The binder covered a surface of helices and loops on a DNA-binding MarR family transcriptional regulator from Actinomycetes. It was a minibinder of 64 residues, and every edited position below belongs to it. All structures were computer models, and the binding outcomes were predictions drawn from them, not measurements.

Target sequence: MTDAADLELARVLEQLVRVVRRLATEGELSLPAAAALSRLVHGGPSRLTDLAASEGVSQPGMTQLVTTLERAGLVTRAPSPDDGRVVLVSATADGEALIGRRRTERADALRRLLDQLSPDDRGAVRRATPALDRLTSLGQSATTPRTTTPRTTTGDPQ

Starting binder: SERRREVWRRKREFEISYYETVVDLHEDGLLSDAKAAALRDRLIEKHAAFYDAVEAEFAEEDAQ

The predicted pose of the binder on its target:
């Protein structure tokens, strides 16, 4: 019974994620390029090696991707203010604007779907948002470089 | 054009499905870290060629 409810939730979330991914976006960036740019916009300047690790691609693959984004004017490379020998990749204003437009388009498309729900169901989804946000944060901590805090669960590095 | 937009929509659909499959296989322990990274690199490598082919195909249409 509890297991059946958890299986249903997992199925629904998997399908919902697929829907949301397909709502979003105009443009001709590859999926890895869009992901890397989004990471830079939200997470700030990064070393190329850290981007590669975060996105699960090779350093040569990330180098190619960053070069493409740089030629499109969406990112730039600059020396770190903390150590001039370190080169950081940063989103440009154009890169930030592109990601911002995609976020707005996704939110608008999602709103149109929510408007098709009954008022009760729309309210239930909105009330669930803080819990889903916390669930997302827990999942992201499992895949993100952790602080010095020791691991407390098998699959949740910190 | 509408046709061009549909080509890119289908390309994105394929990329999402491919990426999700690689993630699933990796999380299930069926791919090493290195192999999963190599398979994700294939999306980067093939995108440029795909972009060039699409632009060439629709260049004549755009010139009409």

Each mutant was compared with the reference, the best design up to that point.

## Mutant 1: position 11

The edit was K to Y at position 11, in the binder's first helix. The starting design could not be placed reliably on the target, so K11 had no assignable partners. When the edit was introduced, predicted binding improved, and this mutant became the reference. Y11 made no consistent contact with the target, leaving the gain unexplained.

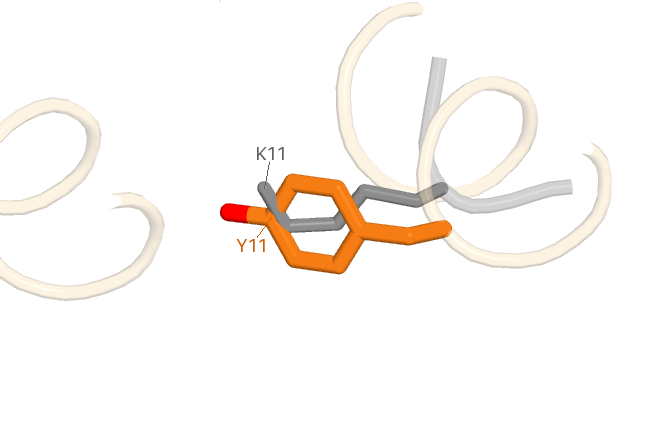
K to Y at position 11, with no target residue near enough to draw; close-ups show the old side chain in gray, the new in orange and target residues in blue. These views use one predicted model apiece and draw its polar contacts as dashes; the text counts only contacts that most of the models share.

## Mutant 2: position 43

L to F at position 43 replaced a second-helix leucine that grazed target P32. Under this edit, predicted affinity went down sharply, and L43 was kept. The mutant no longer settled into a trustworthy binding arrangement, perhaps because the larger, rigid ring did not fit beside the proline.

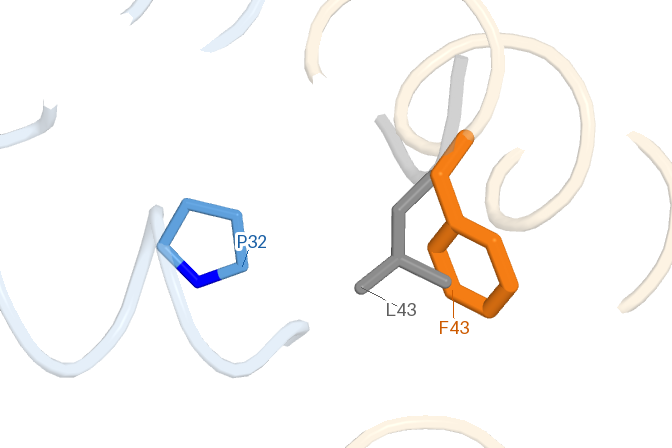
L to F at position 43, with target P32.

## Mutant 3: position 37

A to D at position 37 changed a second-helix alanine resting against target V57. Predicted binding strength for this mutant seemed lower than for the reference, so A37 stayed. D37 only brushed target G56. A charged carboxylate was probably a poor substitute for a methyl group next to a nonpolar valine.

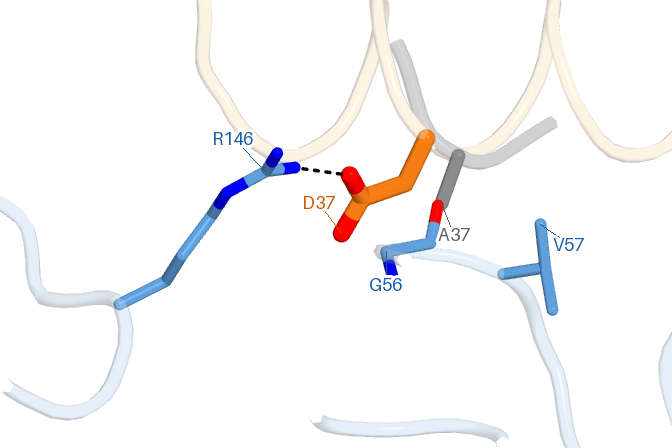
A to D at position 37, with target G56, V57 and R146.

## Mutant 4: position 15

E to D at position 15 shortened a first-helix acid that lay against target S30 and L31 and hydrogen-bonded to the L31 backbone. Here the edit raised predicted binding, and it was carried forward.

D15 kept the hydrogen bond and the S30 contact but no longer packed against L31. Binder R12 moved its hydrogen bond from the backbone of target L29 to that of T25, and binder D52 gained a salt bridge with target R71. The shorter acid may have held the same anchor with less flexibility while letting the binder seat better.

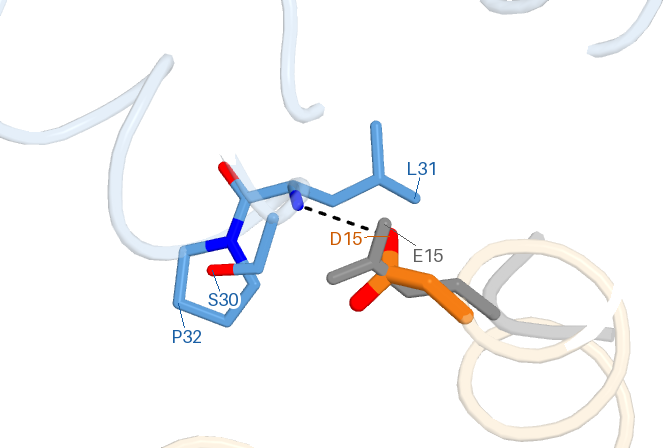
E to D at position 15, with target S30, L31 and P32.

## Mutant 5: position 44

I to W at position 44 altered a second-helix residue nestled among target P32, V57, G61, Q64 and L65. The predicted consequence was greatly weakened binding, and the edit was dropped. The model could not dock this mutant with any certainty. The bulky indole likely overfilled a largely nonpolar hollow that had accommodated isoleucine.

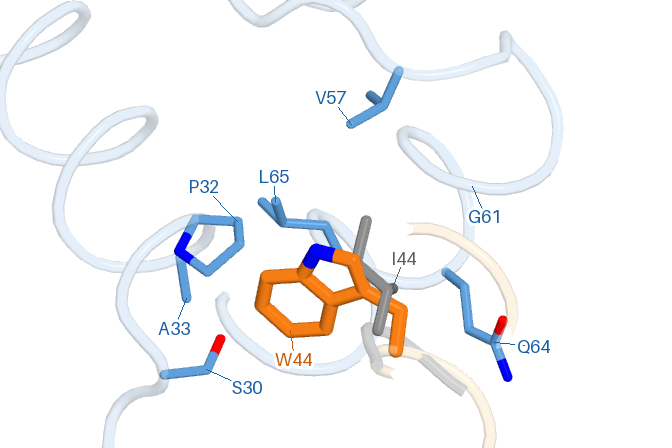
I to W at position 44, with target residues including P32, V57, G61, Q64 and L65.

## Mutant 6: position 44

I to L at position 44 exchanged the same isoleucine, in the same hollow, for its isomer. Modeled target engagement was reduced relative to the reference, which kept I44.

L44 retained the neighbors other than target Q64. Binder D41 gained packing against target S58, but binder H47 lost its contact with target L29 and its hydrogen bond to the E28 backbone. Since size and hydrophobicity were essentially unchanged, branching seemed to matter here.

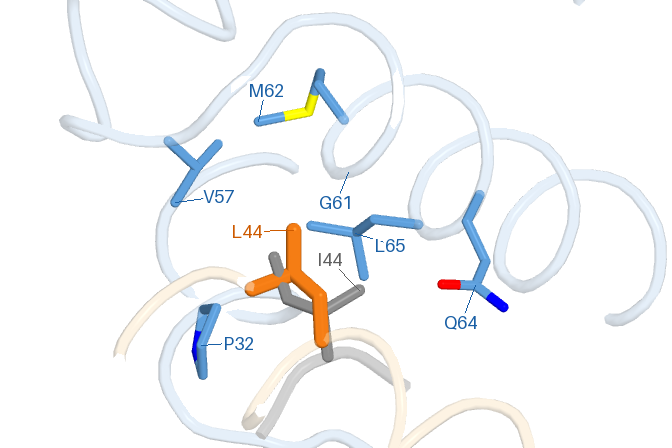
I to L at position 44, with target residues including P32, V57, Q64 and L65.

## Mutant 7: position 41

D to N at position 41 neutralized a second-helix acid that hydrogen-bonded to the backbone and side chain of target S58. When this edit entered the reference, predicted binding held roughly steady, and it was not adopted. N41 bonded to S58 in the same way, suggesting that an amide of similar length could stand in, at least in this background.

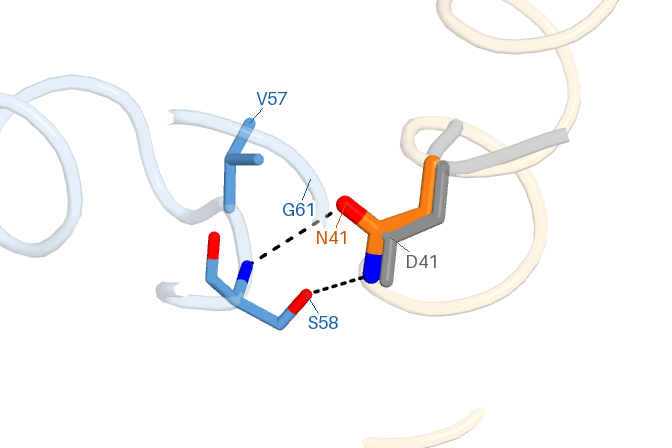
D to N at position 41, with target V57, S58 and G61.

## Mutant 8: position 23

V to E at position 23 replaced a first-helix valine that made only glancing contact with target R18 and T153. Under this edit, computed affinity went up, and the mutant became the reference. E23 formed salt bridges with target R18 and R21. A long acidic side chain apparently made use of positive charges that valine could not engage.

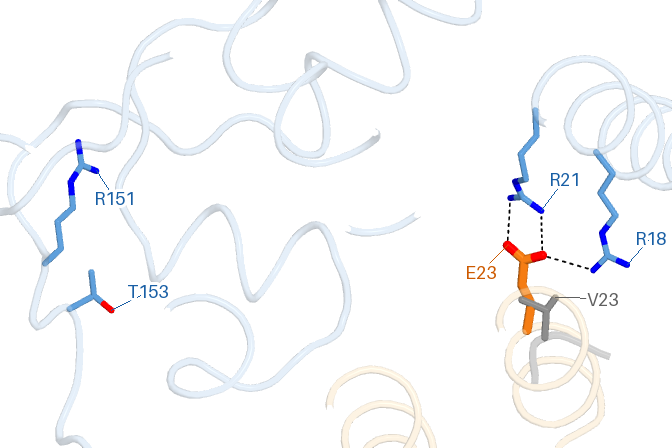
V to E at position 23, with target R18, R21, R151 and T153.

## Mutant 9: position 23

E to S at position 23 put a small hydroxyl side chain in place of the glutamate bridging target R18 and R21. Predicted binding strength seemed far lower than for the reference, and E23 was retained.

S23 found no lasting partner. Although binder E20 gained a salt bridge with target R18, binder I16, Y19 and A48 lost their packing against target L31, P32 and Q64, respectively. Serine presumably lacked both the reach and the charge to hold the arginines.

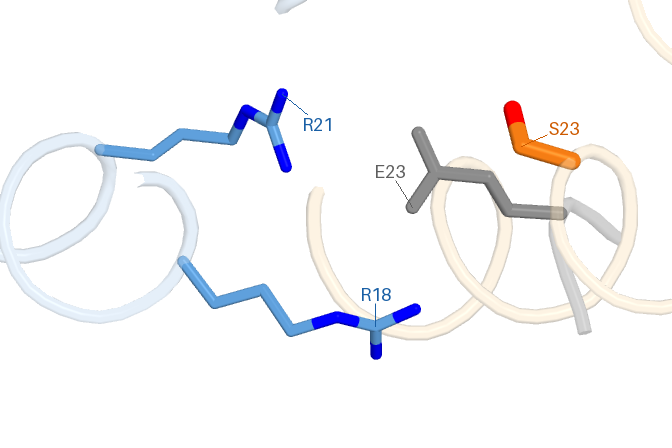
E to S at position 23, with target R18 and R21.

## Mutant 10: position 51

Y to F at position 51 removed the hydroxyl from a second-helix ring lying against target E28 and A72. Here the edit kept predicted binding about level, and the reference was unchanged. F51 touched target T68 and A72, while binder H47 gained a hydrogen bond to target S30. The ring appeared to matter more than its hydroxyl.

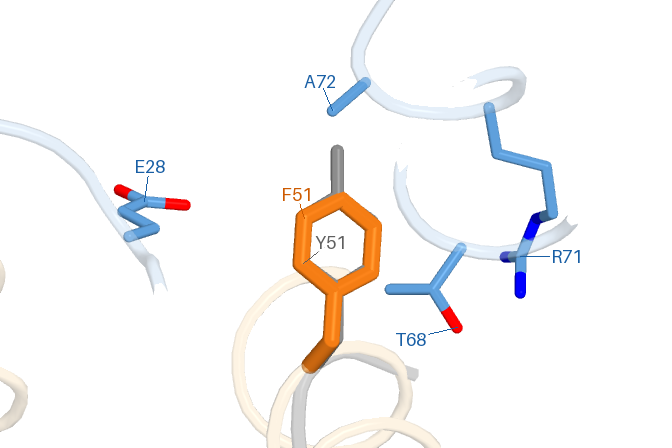
Y to F at position 51, with target E28, T68, R71 and A72.

## Mutant 11: position 20

E to K at position 20 reversed the charge of a first-helix residue that leaned on target R18 and formed salt bridges with R21 and R22. The consequence was much weaker predicted binding, so E20 stayed.

K20 held no stable contact, and binder I16 and Y51 came away from target R22 and A72. The edit removed favorable charge pairing and probably added repulsion from the arginines.

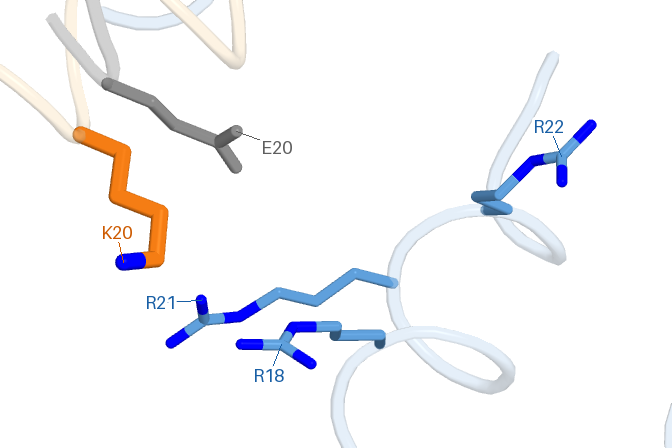
E to K at position 20, with target R18, R21 and R22.

## Mutant 12: position 41

D to Q at position 41 put a longer, neutral residue in place of the aspartate, which now packed against target S58 as well as bonding to its backbone and side chain. Predicted target engagement was greatly reduced, and the edit was discarded. Q41 kept only the side-chain hydrogen bond. Because asparagine had preserved the backbone bond, the extra methylene was the likely cause of its loss.

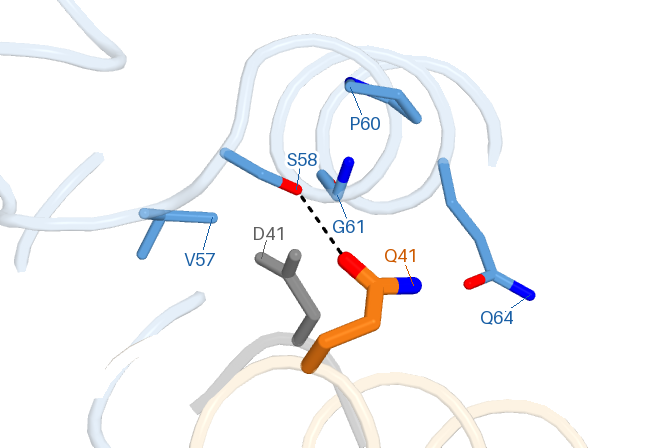
D to Q at position 41, with target residues including V57, S58 and G61.

## Mutant 13: position 16

I to L at position 16 changed a first-helix residue in contact with target R22 and L31. When the edit was introduced, predicted binding stayed about the same, and I16 remained. L16 still touched target L31 and traded R22 for R21. Either isomer could plausibly cover the leucine and the nonpolar stem of an arginine, making this site more forgiving than position 44.

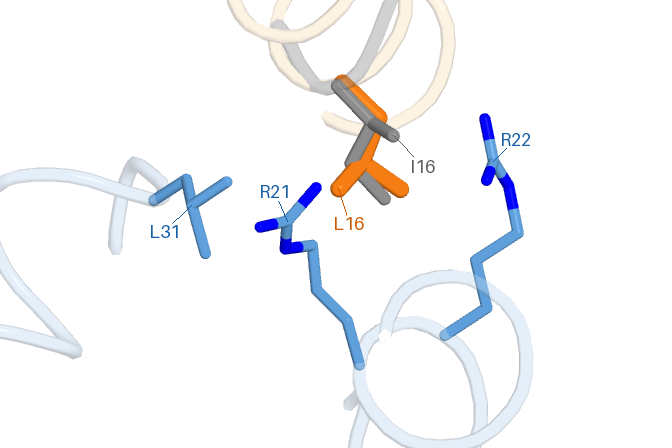
I to L at position 16, with target R21, R22 and L31.

## Mutant 14: position 24

D to L at position 24 replaced a first-helix acid that formed a salt bridge with target R18. Under this edit, expected affinity fell steeply, and D24 was kept.

L24 only skimmed target E14 and R18. Binder I16 and E20 gained packing against target R21, but binder E23 lost its bridge to R18, and binder I16 and Y51 left target L31 and A72. D24 may have helped hold R18 where the neighboring acid could also reach it.

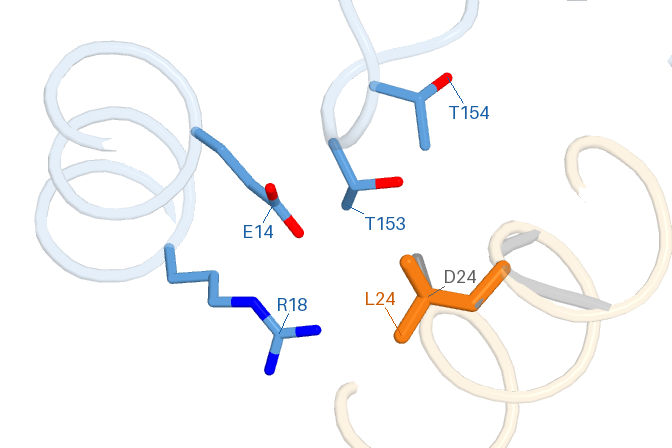
D to L at position 24, with the old binder laid onto the new pose and target E14, R18, T153 and T154 drawn.

## Mutant 15: position 15

D to I at position 15 changed the aspartate that sat against target S30 and hydrogen-bonded to the L31 backbone. Modeled binding strength seemed much lower than for the reference, which retained D15.

I15 made only faint contact with target L31, and binder A48 and Y51 lost touch with target Q64 and A72. Both acids tried here could accept a backbone hydrogen bond, whereas an isoleucine side chain could not, which likely explained the drop.

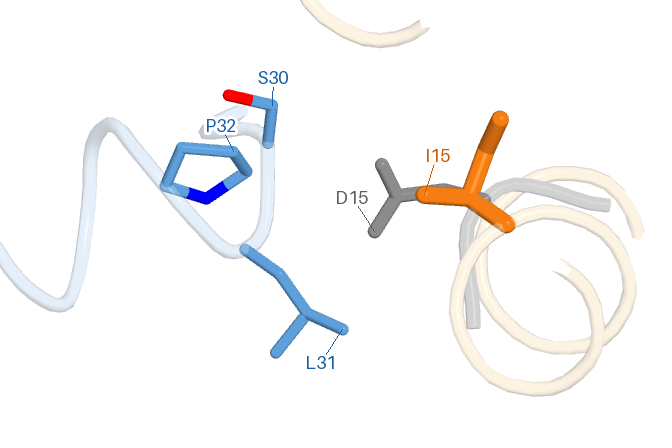
D to I at position 15, with target S30, L31 and P32.

## Mutant 16: position 20

E to G at position 20 removed the side chain that engaged target R18, R21 and R22. Here the edit lowered predicted binding severely, and it was not kept.

G20 had no persistent contact, binder E23 lost its bridges to target R18 and R21, and binder Y51 left target A72. Glycine may also have loosened the helix. Taken with the lysine mutant, this suggested that the acid itself was needed, beyond merely avoiding a positive charge.

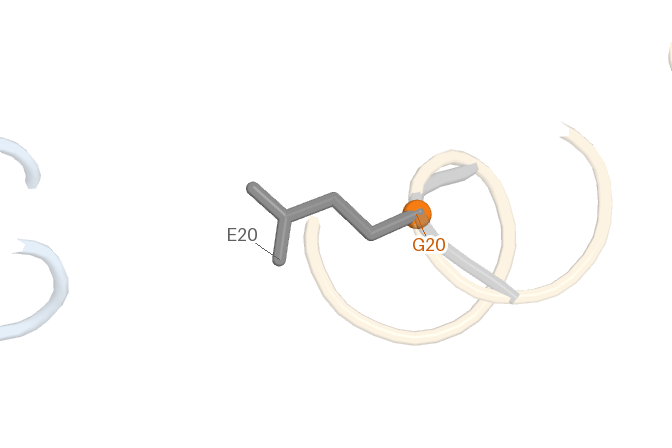
E to G at position 20, with the old binder laid onto the new pose and no target residue near enough to draw.

## Mutant 17: position 41

D to N at position 41 was repeated, now in a reference carrying E23, where D41 packed against target S58 and bonded to its backbone and side chain. The predicted consequence was weakened binding, and D41 stayed.

N41 preserved the hydrogen bonds but packed against target V57 instead, while binder Y51 gained contact with target T68. These shifts did not clearly account for the decline. An edit that was neutral in one background had not remained so in another.

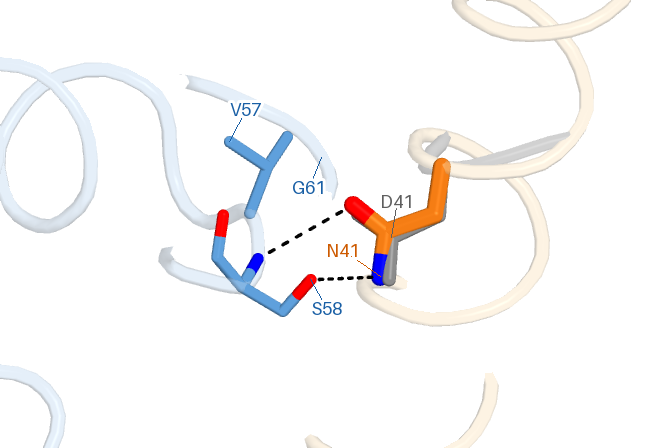
D to N at position 41, with the old binder laid onto the new pose and target V57, S58 and G61 drawn.

## Mutant 18: position 51

Y to R at position 51 replaced the ring lying against target E28 and A72 with a flexible, positive side chain. Computed target engagement was far below that of the reference, and Y51 was retained.

R51 formed a salt bridge with target E28 and hydrogen-bonded to its backbone, but no longer packed against A72. Binder A48 lost target Q64, and binder D52 lost its bridge to target R71. The new charge pair apparently could not replace the packing that either aromatic ring had supplied.

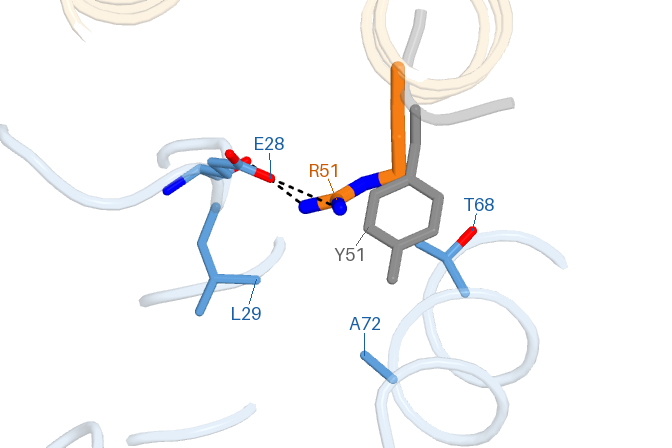
Y to R at position 51, with target E28, L29, T68 and A72.

## The best design and what the target wanted

The best design was mutant 8, combining K to Y at position 11, E to D at position 15 and V to E at position 23. Its predicted binding was far better than that of the start, and its interface was modeled with confidence.

Final binder: SERRREVWRRYREFDISYYETVEDLHEDGLLSDAKAAALRDRLIEKHAAFYDAVEAEFAEEDAQ

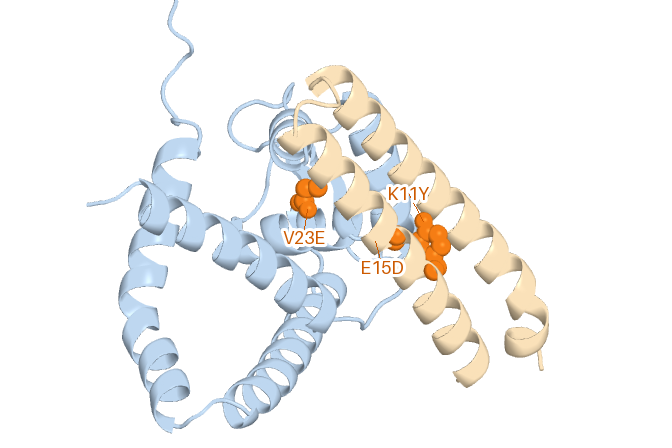
The whole final complex, with the target in pale blue, the binder in pale orange and side chains that differ from the start as orange spheres.

On the binder's first helix, the predictions favored acids at positions 20, 23 and 24, facing the target's R18, R21 and R22. They preferred a short acid at 15 to bond to the target's L31 backbone, and accepted either isoleucine or leucine at 16. Tyrosine at 11 was favored over lysine without a contact to explain it. Binder R4, W8, R12 and Y19 also engaged the target but were never varied.

On the second helix, the predictions favored close fit: alanine at 37 against target V57, aspartate at 41 on target S58, leucine at 43 beside target P32, isoleucine at 44 in the adjoining hollow, and an aromatic ring at 51 against target A72. Binder R40, H47, A48 and D52 added contacts but went untested.

The predictions argued against removing or reversing the negative charges facing the arginines, placing large rings at 43 or 44, and replacing the hydrogen-bond acceptor at 15 with a nonpolar group. They also disfavored a longer side chain at 41, an acid at 37, and trading the ring at 51 for arginine, even though that made a new salt bridge.